Nanobody substitutions against a bacterial DUF4143 domain

A glutamate on a helix of this bacterial DUF4143 domain-containing protein formed the hub of the site, contacted by both CDR1 and CDR3 of the starting nanobody. All structures and binding outcomes here were computed, and none came from an experiment.

Target sequence: MERHDISHPKALTDCVDHSLVSSVSSGILTNTGHLLENLVFTALRRLCPDISYYRTRGGREVDFIVTLRGRSRMLVQACESLAEPQTRKREISALSEAMEEQGLTDGTIVTRNEDERLETPGGVINILPAWRFLLELPESAE

Starting nanobody, numbered sequentially along the chain: QVQLVESGGGLVQVGGSLRLSCVVSGSIFSLLTVGWYRQAPGKRREMVADIDSGGSTNYAGSVKGRFTISRDNAKKTSYLQMNNVKPEDTGVYYCRLGLVVHYWGQGTQVTVSS

The first mutant changed CDR3 Val100 to Tyr. The valine had packed against the target's Phe133, Glu136 and Leu137. The mutant underperformed the starting design in silico. It could not be placed reliably, perhaps because the aromatic ring was too large for that space.

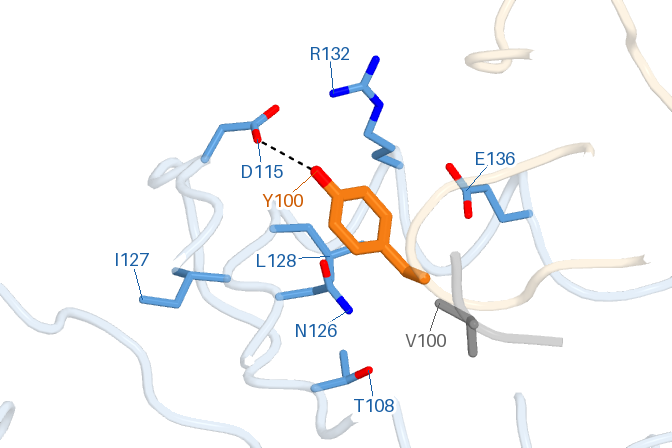
Val100 to Tyr near target Leu128, Arg132 and Glu136, with the old side chain gray, the new one orange and target residues blue. These views use one predicted model apiece and draw its polar contacts as dashes; the description keeps to bonds found in a majority of the models.

Next came Leu32 to Ile in CDR1, with Arg96 to Tyr and Gly98 to Pro in CDR3. Leu32 had rested on the target's Glu136, which Gly98 only grazed, and Arg96 had formed a salt bridge with its Asp106. Predicted affinity decreased sharply. No dependable pose emerged, and although tyrosine cannot keep the salt bridge, the substitutions could not be judged separately.

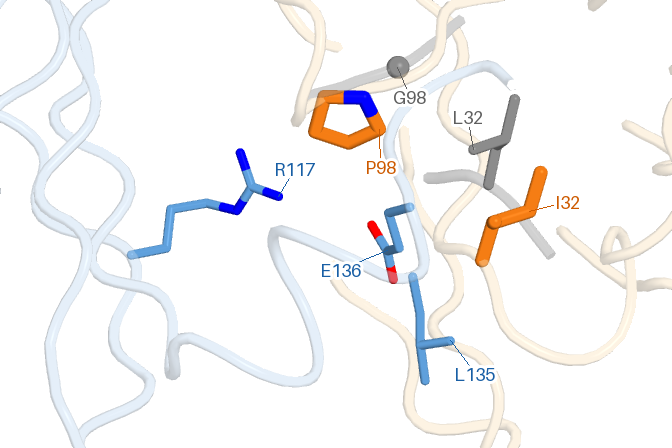
Leu32 to Ile and Gly98 to Pro, with target Arg117, Leu135 and Glu136.

Gly98 to Ile was paired with Val101 to Ala. The glycine lay at the edge of Glu136, while the valine contacted target Leu68, Arg71, Met74 and Pro138. This mutant scored far below the incumbent. Its placement was uncertain, and either added bulk at 98 or lost packing at 101 might have been responsible.

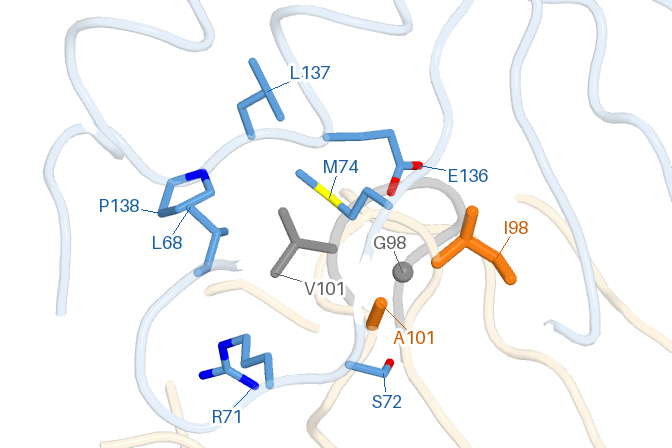
Gly98 to Ile and Val101 to Ala, laid onto the earlier pose near target Leu68, Met74 and Glu136.

Gly98, with its faint contact to Glu136, was then changed to Pro alone. The substitution was predicted to be strongly deleterious, leaving no credible pose. So slight a contact hardly explains this. More likely, CDR3 needed a backbone shape that glycine permits and proline forbids.

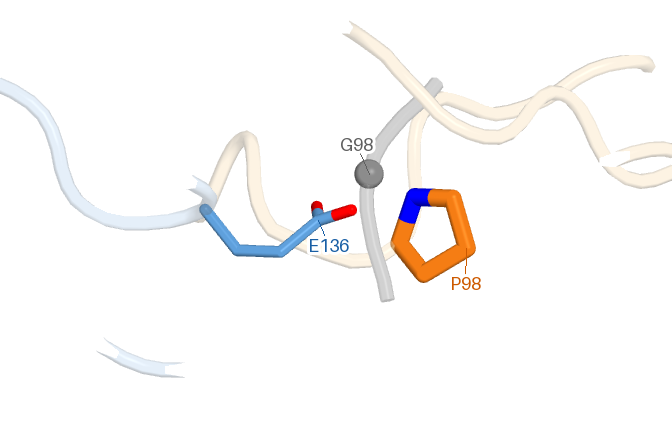
Gly98 to Pro, laid onto the earlier pose beside target Glu136.

In CDR2, Asn58, which lay against the target's Arg117, became Leu. This was predicted to boost binding, and the mutant became the incumbent. Leucine kept the Arg117 contact and also reached Val124. A nonpolar side chain probably suited both that valine and the hydrocarbon stem of the arginine.

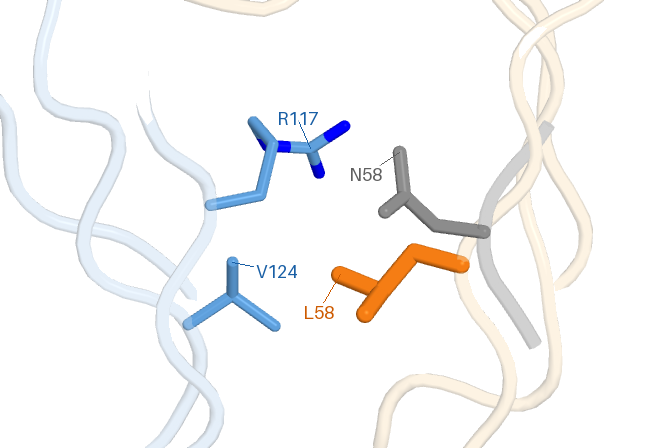
Asn58 to Leu, with target Arg117 and Val124.

The following mutant combined Leu32 to Asp, Gly98 to Tyr and Leu99 to Asn. All had touched Glu136, and Leu99 also hydrogen-bonded to it through the backbone and packed against target Asn126. The mutant underperformed badly in silico and had no trustworthy pose. An acid near Glu136, a crowded loop and lost leucine packing were all plausible causes.

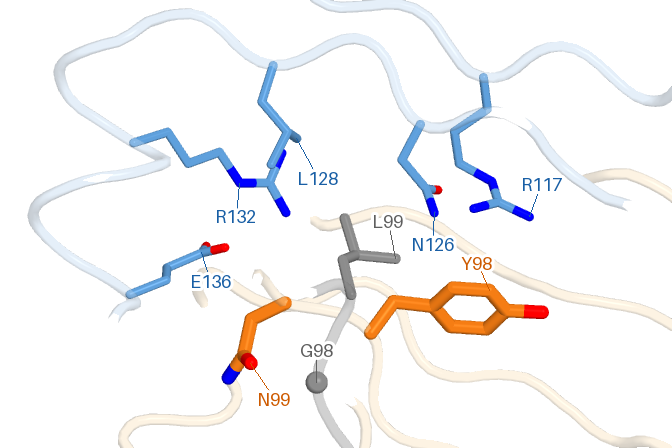
Leu99 to Asn and Gly98 to Tyr, with target Asn126, Leu128 and Glu136.

Leu58 to Gln, Leu99 to Thr and Val100 to Ile were tried together. Leu58 had covered Arg117 and Val124, Leu99 had met Asn126 and Glu136, and Val100 had lain against Phe133, Glu136 and Leu137. Predicted affinity decreased steeply. With the pose unresolved, reshaping several nonpolar contacts at once was only a tentative explanation.

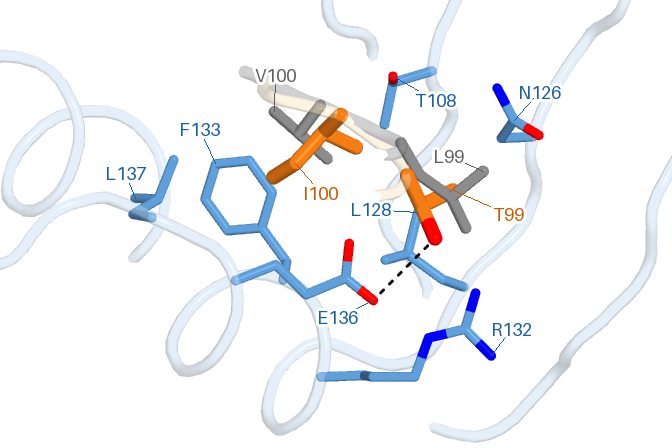
Val100 to Ile and Leu99 to Thr, with target Asn126, Phe133, Glu136 and Leu137.

Leu58 to Glu was then combined with Arg96 to Leu. Leu58 had packed on Arg117 and Val124, and Arg96 had paired with Asp106 while lying near the like-charged Arg117. The pair was predicted to diminish binding greatly. Glu58 kept only the Arg117 contact, Leu96 made no lasting contact, and the binder's Tyr37 left target Thr105. These losses apparently outweighed new hydrogen bonds from binder Thr33 to Glu136.

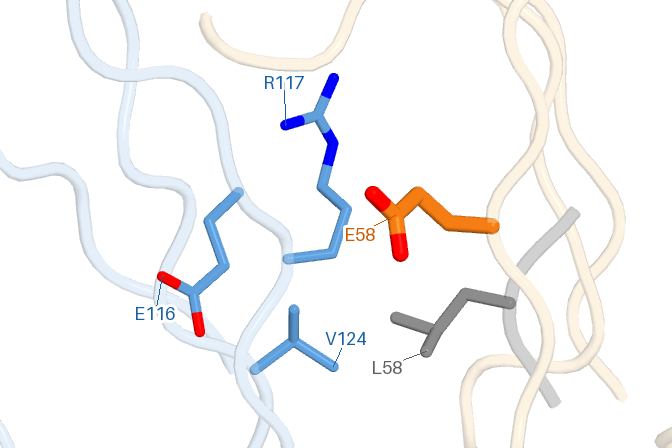
Leu58 to Glu, with target Glu116, Arg117 and Val124.

Another mutant carried Leu32 to Lys, Gly54 to Ser and Val101 to Ile. Leu32 had leaned on Glu136, Gly54 in CDR2 had no consistent partner, and Val101 had touched Leu68, Arg71 and Pro138. It scored above the incumbent and replaced it. Lys32 formed a salt bridge with target Glu139, to which the binder's Ser27 and Ile28 now hydrogen-bonded. Ile101 exchanged Arg71 for Leu137, and Ser54 stayed free. A positive charge beside this acidic loop was an appealing explanation, though the lysine was never tested alone.

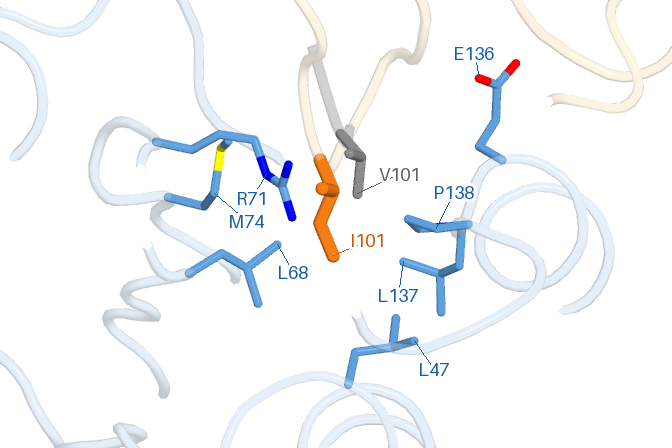
Val101 to Ile, with target Leu68, Arg71, Leu137 and Pro138.

Ser27 to Asp, Gly98 to Pro and Tyr103 to Val followed. Ser27 had hydrogen-bonded to Glu139, Gly98 had brushed Glu136, and Tyr103 had packed against Arg71 and Pro138. The combination was predicted to be highly deleterious. The pose shifted, Asp27 and Val103 made no stable contact, and Ile28 and Lys32 lost Glu139. Repulsion between Asp27 and Glu139 may have contributed, but the proline had already been costly by itself.

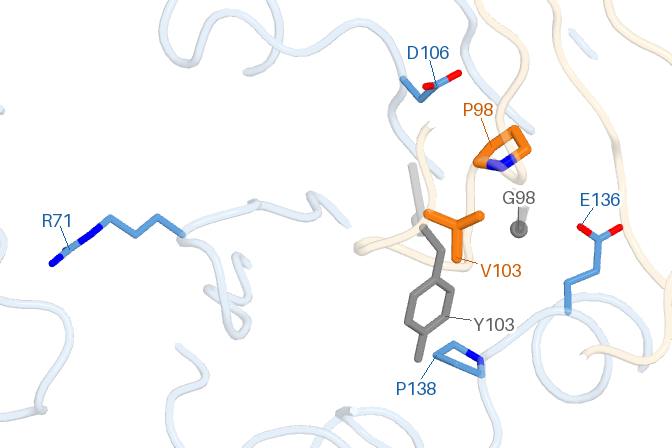
Tyr103 to Val and Gly98 to Pro, with target Arg71, Asp106, Glu136 and Pro138.

Thr33 to His was tried with Asp52 to Thr. Thr33 had hydrogen-bonded to Glu136, and Asp52 had formed a salt bridge with target Arg132. The mutant scored far below the incumbent. His33 lay against Arg132 instead, Thr52 merely grazed Arg117, and Ser27 and Ile28 released Glu139. Weakened CDR1 anchoring may have mattered, although neither substitution was isolated.

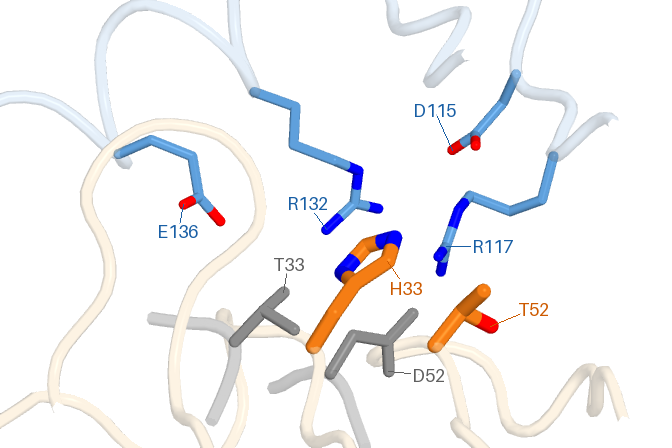
Thr33 to His and Asp52 to Thr, with target Arg117, Arg132 and Glu136.

Leu58, still against Arg117 and Val124, was next changed to Glu alone. Predicted affinity decreased markedly. The glutamate lost both contacts and sat close to the target's Glu119. Despite the nearby arginine, an acid here seemed to trade useful packing for repulsion.

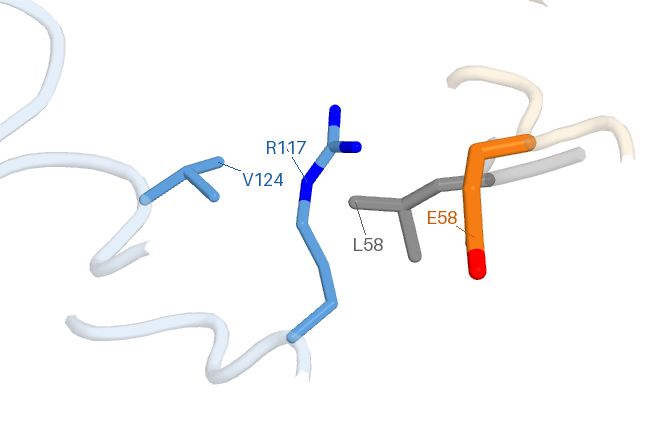
Leu58 to Glu, with target Arg117 and Val124.

Arg96 to Glu and Tyr103 to His altered the binder's partners for Asp106 and for Arg71 and Pro138, respectively. This mutant greatly underperformed in silico, with no reliable placement. The charge reversal probably set an acid against Asp106, though the smaller ring at 103 could also have hurt.

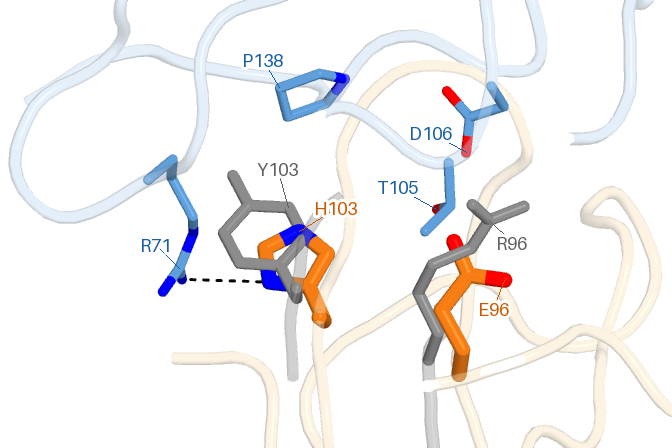
Tyr103 to His and Arg96 to Glu, with target Arg71, Asp106 and Pro138.

Thr33 to Gly accompanied Ile101 to Pro. The threonine had hydrogen-bonded to Glu136, and the isoleucine had contacted Leu68, Leu137 and Pro138. Together they were predicted to diminish binding severely. The pose was indeterminate, possibly because glycine removed a hydroxyl or proline distorted CDR3.

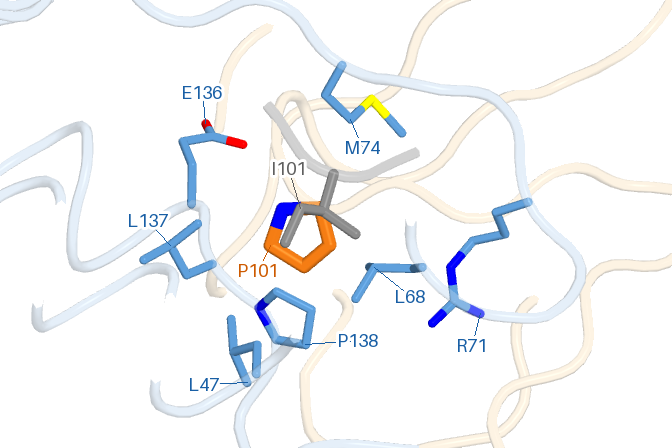
Ile101 to Pro, laid onto the earlier pose near target Leu68, Leu137 and Pro138.

Asp52 to Asn was combined with Ile101 to Val. Asp52 had been salt-bridged to Arg132, and Ile101 had packed against Leu68, Leu137 and Pro138. The pair was predicted to be beneficial and was kept. Asn52 hardly touched Arg132, but the binder's Ser53 and Ser54 now hydrogen-bonded to it, and its Leu31 met target Leu135. Val101 contacted Leu68, Arg71, Met74 and Pro138. The serines may have compensated for the salt bridge, but neither substitution could be credited alone.

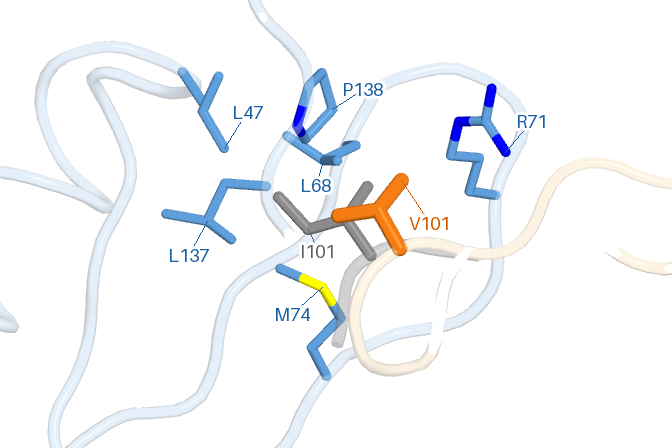
Ile101 to Val, with target Leu68, Arg71, Met74 and Pro138.

That mutant was the best overall, scoring far above the start with a confidently modelled interface. It carried Leu32 to Lys, Asp52 to Asn, Gly54 to Ser and Asn58 to Leu, with position 101 back at valine.

Final nanobody: QVQLVESGGGLVQVGGSLRLSCVVSGSIFSLKTVGWYRQAPGKRREMVADINSSGSTLYAGSVKGRFTISRDNAKKTSYLQMNNVKPEDTGVYYCRLGLVVHYWGQGTQVTVSS

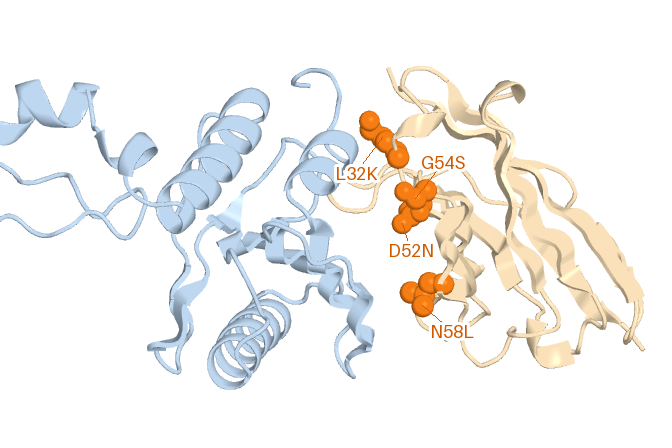
The final complex, with the target pale blue, the binder pale orange and side chains that differ from the start as orange spheres.

The predictions favored a binder that held the target's Glu136 through Thr33 and the Leu99 backbone, and its Glu139 through Ser27, Ile28 and a positive side chain at 32. Binder Arg96 and Asp50 supplied opposite charges for target Asp106 and Arg117, while serines at 53 and 54 served Arg132 without a salt bridge. Nonpolar contact came from leucine at 58 against Arg117, and from Leu99, Val100, Val101 and Tyr103 across target Leu128, Phe133, Leu137, Leu68, Met74 and Pro138. The clearest things to avoid were proline at 98, glutamate at 58 and tyrosine at 100. Every mutant that replaced Gly98, Arg96, Thr33, Leu99 or Tyr103 also scored lower, though that evidence came mostly from combined substitutions.